Side-chain recognition between a nanobody and HapK

The target was HapK, a REDY-like protein from Pseudomonadota. The site addressed by the binder, a nanobody of 117 residues, combined a helical surface bearing both polar and nonpolar side chains with hydrophobic residues from neighbouring strands.

Target sequence: MTTVIVLFNLKPGVSVADYERFARETDLPIVNKLPSVNHFEVLRSTGLLGGGNAPFQYIEILRLKSLEALGNDVSSDTMKRVAAEFRKLADNPQFILTESVGAQQ

Starting nanobody sequence: QVQLQESGGGLVQPGGSLRLSCAASGSNLSSNLMGWYRQAPGKQREPVAISIGPRYVFYAEPVKGRFTISRDNAQNKVYLQMNSLKPEDTAVYYCWLLRQQSFESSWGQGTQVTVSS

This is the structural model for those sequences.
Amino acid sequence: MTTVIVLFNLKPGVSVADYERFARETDLPIVNKLPSVNHFEVLRSTGLLGGGNAPFQYIEILRLKSLEALGNDVSSDTMKRVAAEFRKLADNPQFILTESVGAQQ
Amino acid sequence: QVQLQESGGGLVQPGGSLRLSCAASGSNLSSNLMGWYRQAPGKQREPVAISIGPRYVFYAEPVKGRFTISRDNAQNKVYLQMNSLKPEDTAVYYCWLLRQQSFESSWGQGTQVTVSS
């Protein structure tokens, strides 16, 4: 099972309220309904365990049922608009492909 | 802006081989997901082979053992070697790329592969 981890900060001038409204009202509902997606969540960092600022304000976790179906899912007009809005808000996001080290098959 | 150009399609007899090529411009292939999809008449576009870094590849079940995806990062190209072709492989084959930074896909215009006697 492929999990995509997305790490980012908001672009300068983008408010937390505006981004989190987009996340709650657009990104989360639409992405969670995609056929290739098992689960999608957006996490706001609250700091390092020992204190101080986390290196990224937001972490997204995208658990895919099927990486191979993702191409069709992200090509829809709806997903193109969602991705475009995300790009206006997120500063140089890092998309990291991962797979479980355990016996998940 | 990423542009993808497929080539190598054509008419071939059953049991034959073709090598599809996809040239990319506007992005470096080495940091992106890329692959091949196909669409037969009246059917939905389906994944065929997806290259996920140097050692991870997805192949659709009908093509396992017959098709091989490969990359040439120096020439910015991805290939699909198609062996032992069958009539059911007849489709338009599309090159696909997913950009890491934006999570946006790009598609080529497609190249027709026809397997017929």

Every structure described here, and every gain, loss or lack of change, was a computational estimate rather than a measurement. Residues are numbered sequentially along each chain, not by an antibody convention.

In the starting model, the binder's CDR3 set Phe103 against target Leu62, Leu70, Val74 and Phe95, and paired Glu104 with target Arg87. Binder Leu33 in CDR1 and Ile52 in CDR2 lay against target Leu67, while the binder's Pro47, Ile50 and Phe58 gathered around target Glu68. The framework residues Tyr37, Arg45 and Trp107 made hydrogen bonds along the target's helical stretch from Glu68 to Ser75. This design was the first baseline, the best design so far, from which each candidate was made and against which it was compared.

The first candidate carried G53N and S105G; its predicted target binding was enhanced. Binder Ser105 had donated or accepted a hydrogen bond at target Ser75, whereas glycine only grazed Val74, Ser75 and Lys80. In CDR2, Asn53 gained a faint contact with target Leu97. Binder Trp96 took up a hydrogen bond to Ser75, while Trp107 and Arg45 each lost one to the target. Removing the serine side chain may have let CDR3 settle differently against the helix, although the two replacements were not separated. Both entered the baseline.

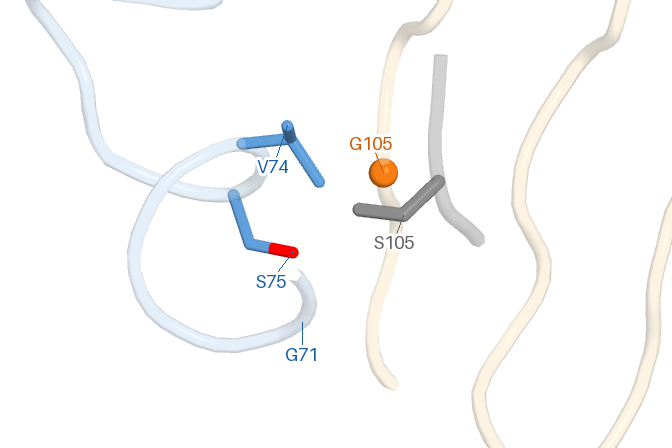
S105G is shown with the old side chain in gray, the new residue in orange and target Gly71, Val74 and Ser75 in blue. The close-ups each come from a single predicted structure, whose polar contacts are dashed; only those that persist from model to model count as bonds in the text.

Together, I52G and Q101T pushed predicted binding essentially nowhere. Binder position 52 lost its packing against target Leu67, but binder Tyr56 now met that leucine and hydrogen-bonded to target Glu68, perhaps in compensation. Thr101, like the glutamine before it, remained marginal near target Pro93 and Phe95. The baseline stood.

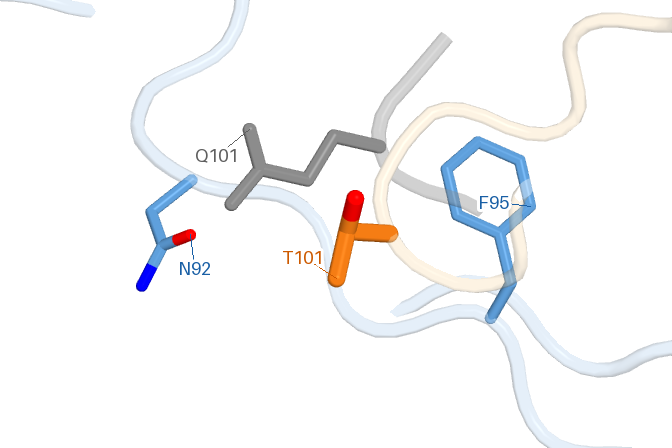
Q101T is shown beside target Asn92 and Phe95.

Under W96Q and G105T, computed affinity fell sharply. No reliable arrangement of the complex emerged, so only the former contacts could guide an explanation. Binder Trp96 had covered target Gly71 and bonded to Ser75. A glycine leaves a helix backbone exposed to a broad ring, which glutamine cannot supply, and threonine at 105 may have crowded the same helix. Neither was kept.

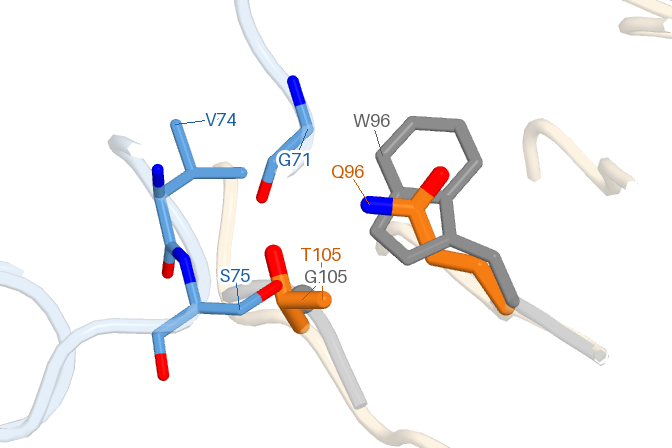
W96Q and G105T are laid onto the earlier design's pose, with target Gly71, Val74 and Ser75.

Judged against the baseline, F58Y and Q101T conferred no appreciable change in predicted binding. Binder Tyr58 rested against target Glu68 as phenylalanine had, suggesting that the shared ring mattered more than the hydroxyl. Thr101 again only brushed target Pro93 and Phe95. The pair was not adopted.

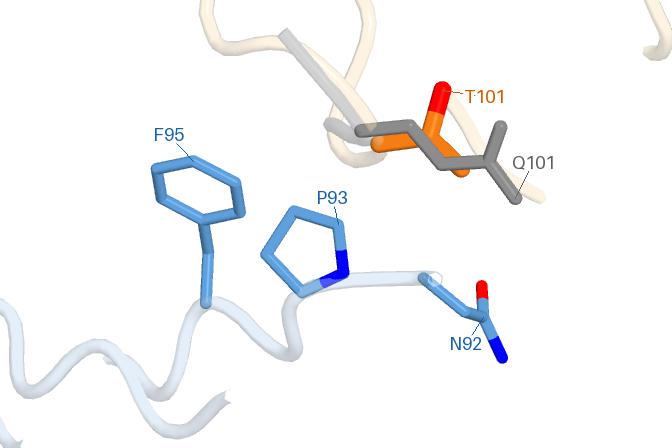
Q101T is shown with target Asn92, Pro93 and Phe95.

With L33A, I52G, F58Y and S102T, the binder was predicted to hold the target more tightly. Shortening binder residues 33 and 52 removed their contacts with target Leu67, while Tyr56 came to lie against target Leu67 and Leu97 and bonded to Glu68. Tyr58 kept the contact with Glu68, and Thr102 leaned on target Arg87, which serine had scarcely reached. The smaller residues plausibly made room for Tyr56, but part of that rearrangement had appeared in the second candidate without benefit, so no single replacement could be credited. All four were carried forward.

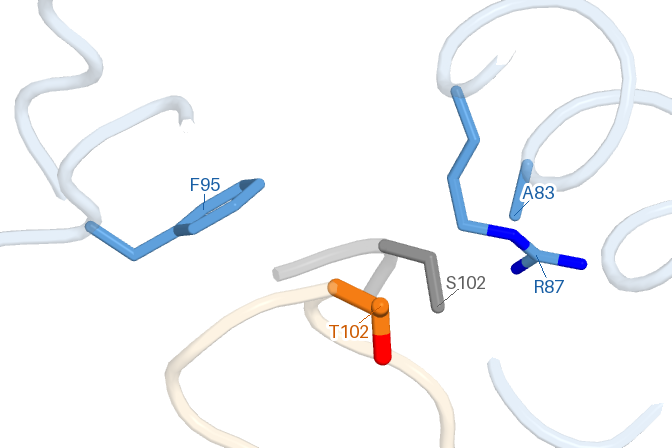
S102T is shown with target Ala83, Arg87 and Phe95.

The next candidate carried N28P and Q101T; its modelled binding was enhanced. Binder position 28 in CDR1 had no persistent target contact before or after, and position 101 stayed at the fringe of target Pro93 and Phe95. Binder Tyr56 gained a hydrogen bond to the backbone of target Leu67, while Gln100 lost its packing against Phe95. Proline restricts the backbone and might have steadied CDR1, a reading consistent with the neutral candidates containing Q101T, but it was never tested alone. Both replacements joined the baseline.

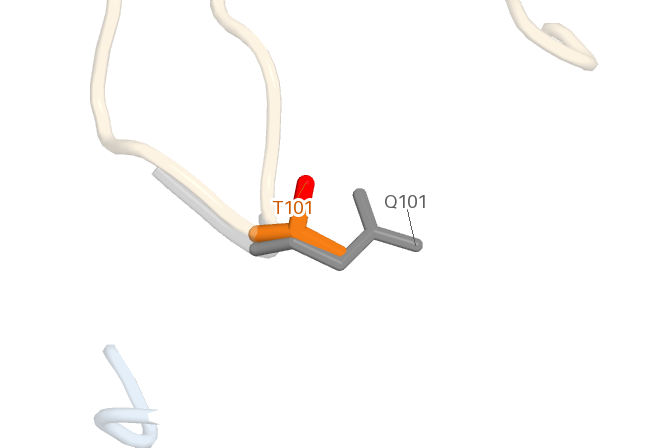
Q101T is shown, with no target residue near enough to be drawn.

The combination S31T, A33V, M34V and G105E pushed predicted binding steeply downward, and the binder could not be placed with confidence. Of the three CDR1 residues, only Ala33 had reached the target, lightly, at Leu67. Gly105 had lain near target Val74, Ser75 and Lys80, where a glutamate might have lacked room despite the nearby positive charge. The set was discarded.

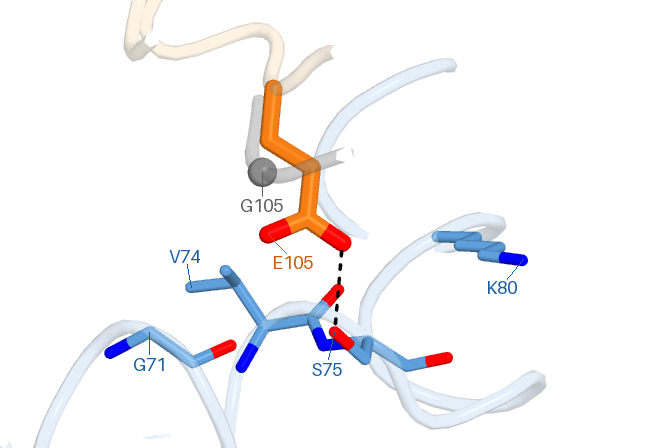
G105E is shown with target Gly71, Val74, Ser75 and Lys80.

Under I50H, Y58H, Q100W and F103M, expected affinity dropped greatly, leaving no dependable model of the complex. Binder Ile50 and Tyr58 had flanked target Glu68, Gln100 had skimmed Phe95, and Phe103 had nestled among target Val4, Leu62, Leu70, Val74 and Phe95. More polar histidines, a bulky tryptophan and a flexible methionine could therefore have disturbed two regions at once. None was retained.

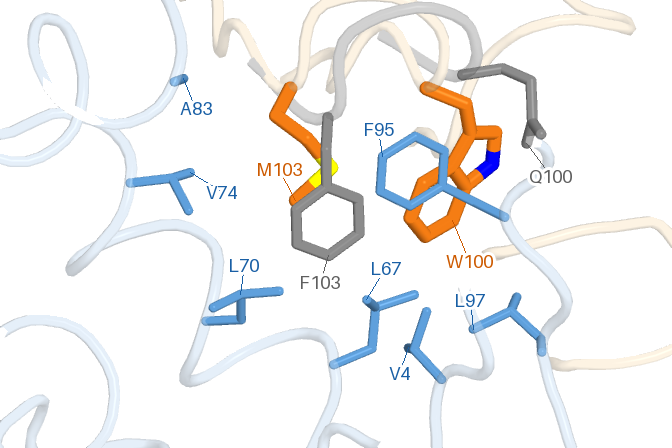
F103M and Q100W are shown with target Val4, Leu67, Leu70, Val74, Ala83, Phe95 and Leu97.

Relative to the baseline, S31T and V57I made no real difference to computed binding. Each added a carbon at a binder position that lacked lasting target contact in either form, and the baseline was left unchanged.

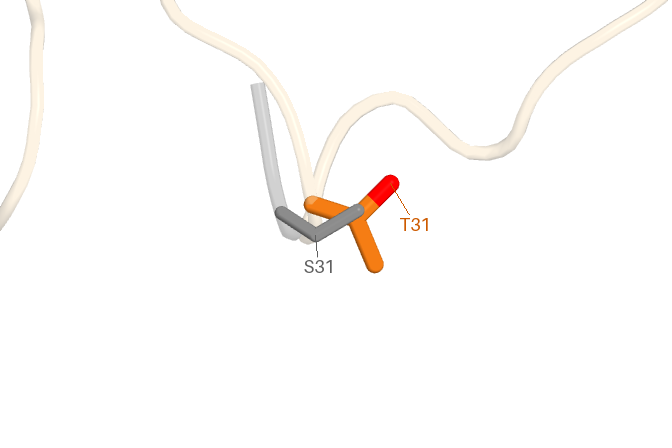
S31T is shown without target residues, none being close enough.

With A33R, N53P, Y58F and L98F, the binder was predicted to bind far less tightly. Locally little seemed amiss: binder Arg33 lay against target Leu67, Phe58 and Phe98 preserved contacts with Glu68 and Val74, and Pro53 gave up only a glancing contact with Leu97. Elsewhere, however, binder Tyr56 lost its bond to the Leu67 backbone and its packing with Leu97, and Phe103 lost target Val4. Added bulk or a stiffened CDR2 may have displaced these aromatic residues. The candidate was set aside.

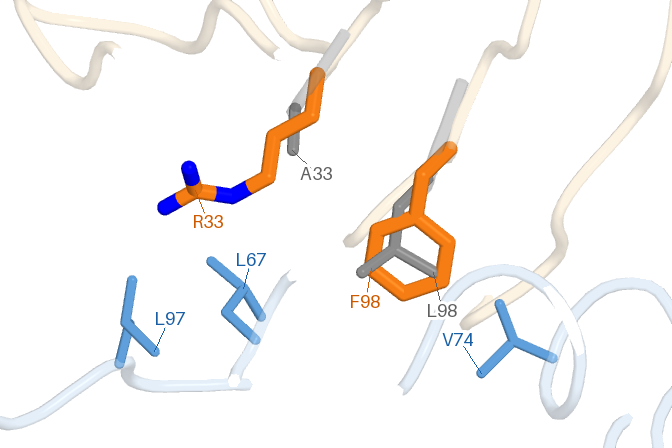
L98F and A33R are shown with target Leu67, Val74 and Leu97.

Another candidate carried F103L and G105A; its predicted binding was diminished. Binder Leu103 retained target Leu70 and Phe95 but no longer engaged Val4, Leu62 or Val74, suggesting that hydrophobicity without the ring's reach was insufficient. Ala105 made only light contact with the helix. Binder Trp96 ceded its bond with target Ser75 to Trp107, and Leu98 shifted from target Val74 to Leu67. Either replacement could have contributed, and neither was kept.

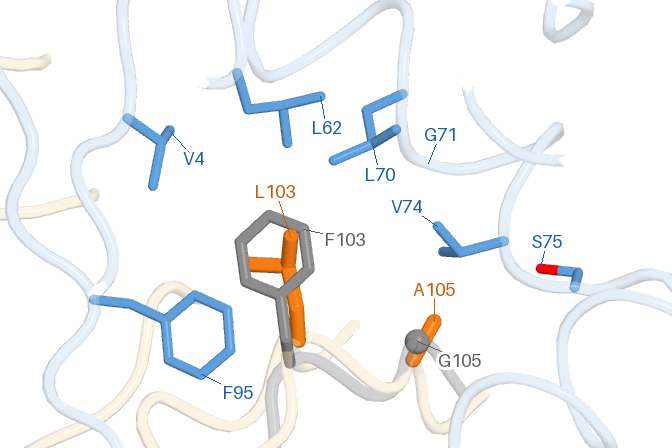
F103L and G105A are shown with target Val4, Leu62, Leu70, Gly71, Val74, Ser75 and Phe95.

Taken together, A33S, Y58G, F103W and G105E drove computed binding far downward, and no trustworthy pose was found. Glycine at binder position 58 removed the ring that had met target Glu68, and serine added polarity near Leu67. Tryptophan may have been too large for the cluster around binder position 103, while glutamate again put bulk and charge beside the helix. These causes could not be separated, and the baseline remained.

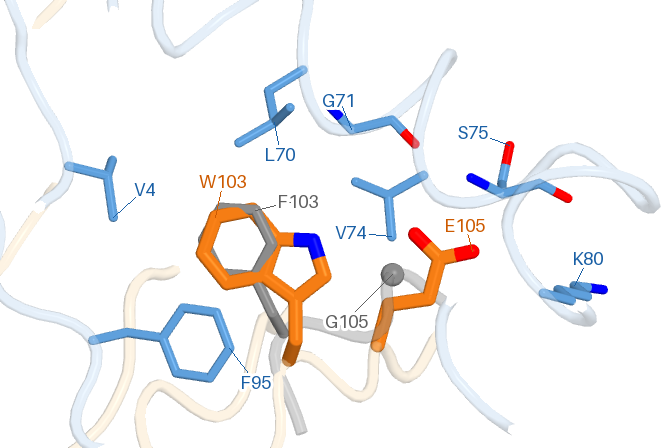
F103W and G105E are shown with target Val4, Leu70, Gly71, Val74, Ser75, Lys80 and Phe95.

Under V57I alone, predicted affinity held steady. Although it lay between the binder's two contacting CDR2 tyrosines, residue 57 did not consistently meet the target as either valine or isoleucine. Valine stayed.

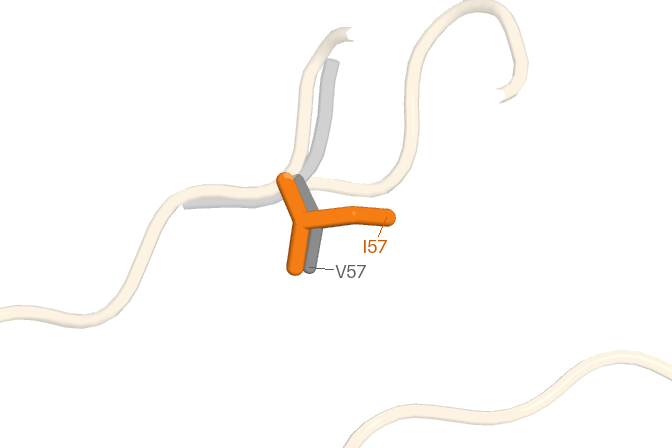
V57I is shown, with no target residue in drawing range.

Judged against the baseline, Y58K, T102D, F103M and G105L conferred greatly diminished binding in the prediction. This occurred despite two new salt bridges, from binder Lys58 to target Glu99 and from Asp102 to target Arg87. Met103 kept only Phe95 of the target's hydrophobic cluster. Leu105 pressed against target Gly71, Val74 and Ser75, while binder Tyr37 and Trp96 lost their packing with Gly71 and Trp96 lost its bond to Ser75. Exposed charge pairs must compete with water, and these apparently could not repay the disrupted packing. All four replacements were dropped.

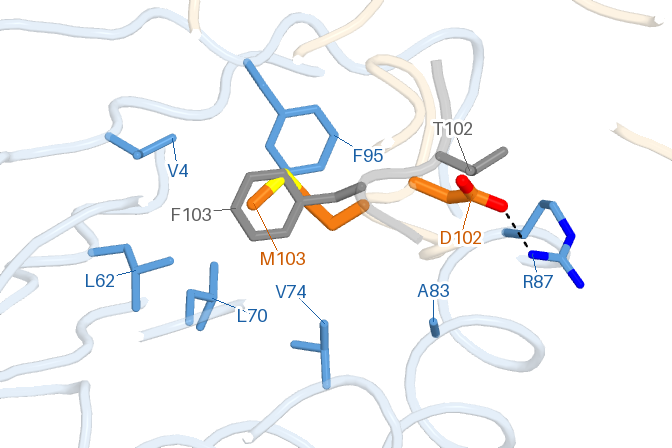
F103M and T102D are shown with target Val4, Leu62, Leu70, Val74, Ala83, Arg87 and Phe95.

With M34V and V57I, the modelled binder appeared to bind about as tightly as before. Neither position engaged the target in either form, and the pair was not adopted. Since S31T had also been tolerated, suspicion for the seventh candidate's decline fell mainly on A33V and G105E.

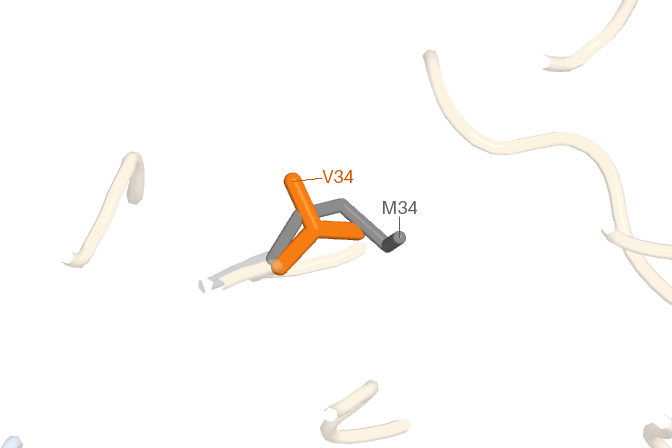
M34V is shown, with no target residue close enough to include.

A further candidate carried Y56E and Y58N; its predicted binding was severely diminished. Binder Tyr56 had laid its ring against target Leu67 and Leu97 and hydrogen-bonded to Glu68 and the Leu67 backbone. Glutamate kept none of these contacts, and its charge was probably unwelcome near Glu68. Asn58 still met Glu68, although binder Leu98 lost target Val74. The contacts pointed toward position 56 without isolating it, and both tyrosines stayed.

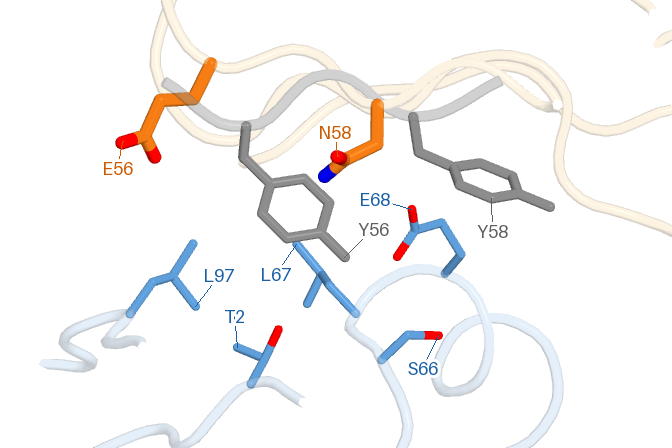
Y56E and Y58N are shown with target Thr2, Ser66, Leu67, Glu68 and Leu97.

By itself, L29V pushed predicted binding upward. Neither leucine nor valine at this CDR1 position made sustained contact with the target, so the contacts did not explain the gain. An effect on the loop's own packing was possible. Val29 entered the baseline.

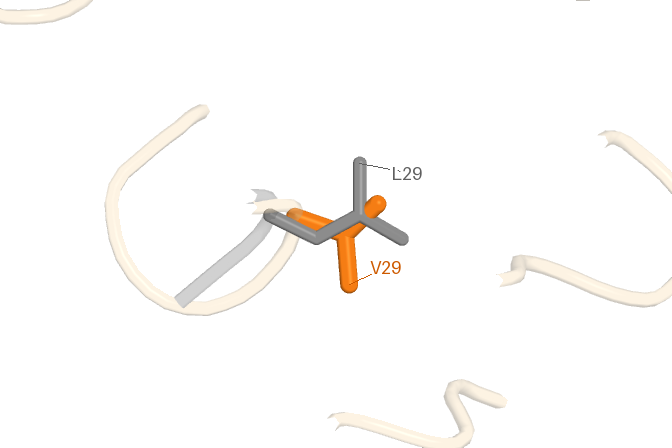
L29V is shown, with no target residue near enough to appear.

Under Y56D and T102A, computed affinity went down markedly. Binder Asp56 lost all the tyrosine's contacts with target Leu67, Glu68 and Leu97, and neighbouring Arg55 lost its salt bridge to target Glu99. Ala102 settled against target Ala83, which threonine had only brushed, but binder Arg99 came near the like charge of target Arg87. New contacts from binder Tyr37 and Ile50 evidently did not compensate. As with glutamate, an acid seemed poorly matched to a surface of leucines and negative charge. The candidate was not kept.

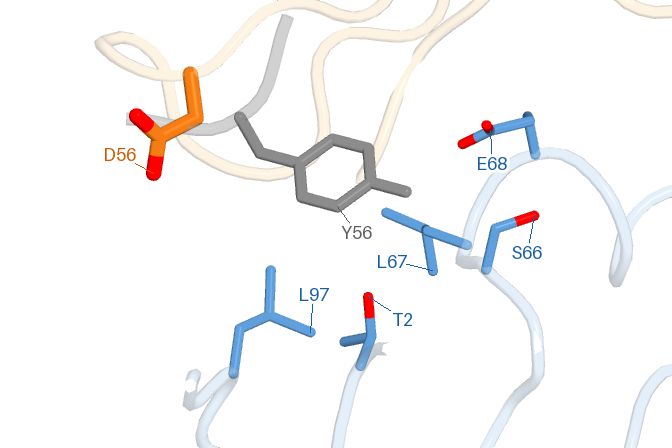
Y56D is shown with target Thr2, Ser66, Leu67, Glu68 and Leu97.

The best design overall was thus the baseline established by L29V, which also carried N28P, L33A, I52G, G53N, F58Y, Q101T, S102T and S105G. Its predicted binding was far better than that of the starting nanobody, and its interface was modelled with confidence.

Final nanobody sequence: QVQLQESGGGLVQPGGSLRLSCAASGSPVSSNAMGWYRQAPGKQREPVAISGNPRYVYYAEPVKGRFTISRDNAQNKVYLQMNSLKPEDTAVYYCWLLRQTTFEGSWGQGTQVTVSS

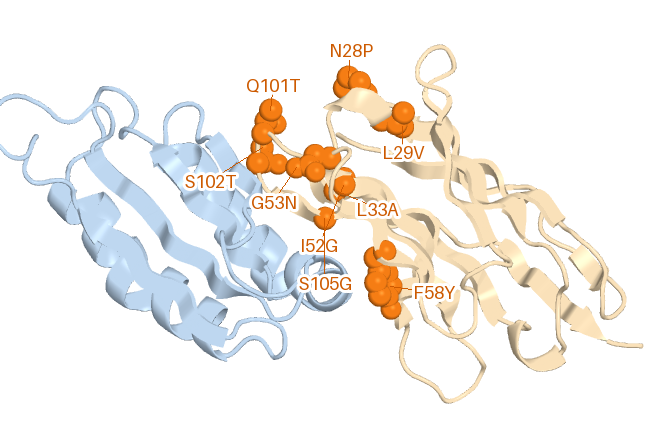
The whole final complex is shown with the target in pale blue, the binder in pale orange and the side chains that differ from the start as orange spheres.

The predictions favored a binder that met HapK with aromatic side chains in three places. Phe103 spanned the target's Val4, Leu62, Leu70, Val74 and Phe95. Tyr56 combined packing against target Leu67 and Leu97 with hydrogen bonds to Glu68 and the Leu67 backbone. Tyr37, Trp96 and Trp107 covered the helix at target Gly71. Around these, binder Pro47, Ile50 and a tyrosine or phenylalanine at 58 met target Glu68, Arg45 bonded to Asn72, and Leu98 met Val74, while binder Arg55 and Glu104 formed salt bridges with target Glu99 and Arg87. The favored designs had small residues nearby, alanine at binder position 33 and glycine at 52 and 105, and away from the interface valine was preferred to leucine at 29.

The predictions disfavored candidates with an acid at binder position 56, glutamine at 96, leucine, methionine or tryptophan at 103, or renewed bulk at 33 or 105. Each of these came with other replacements, so the individual penalties remained inferences. Across the candidates, the models favored preserving the aromatic contacts and leaving them room over exchanging them for additional salt bridges.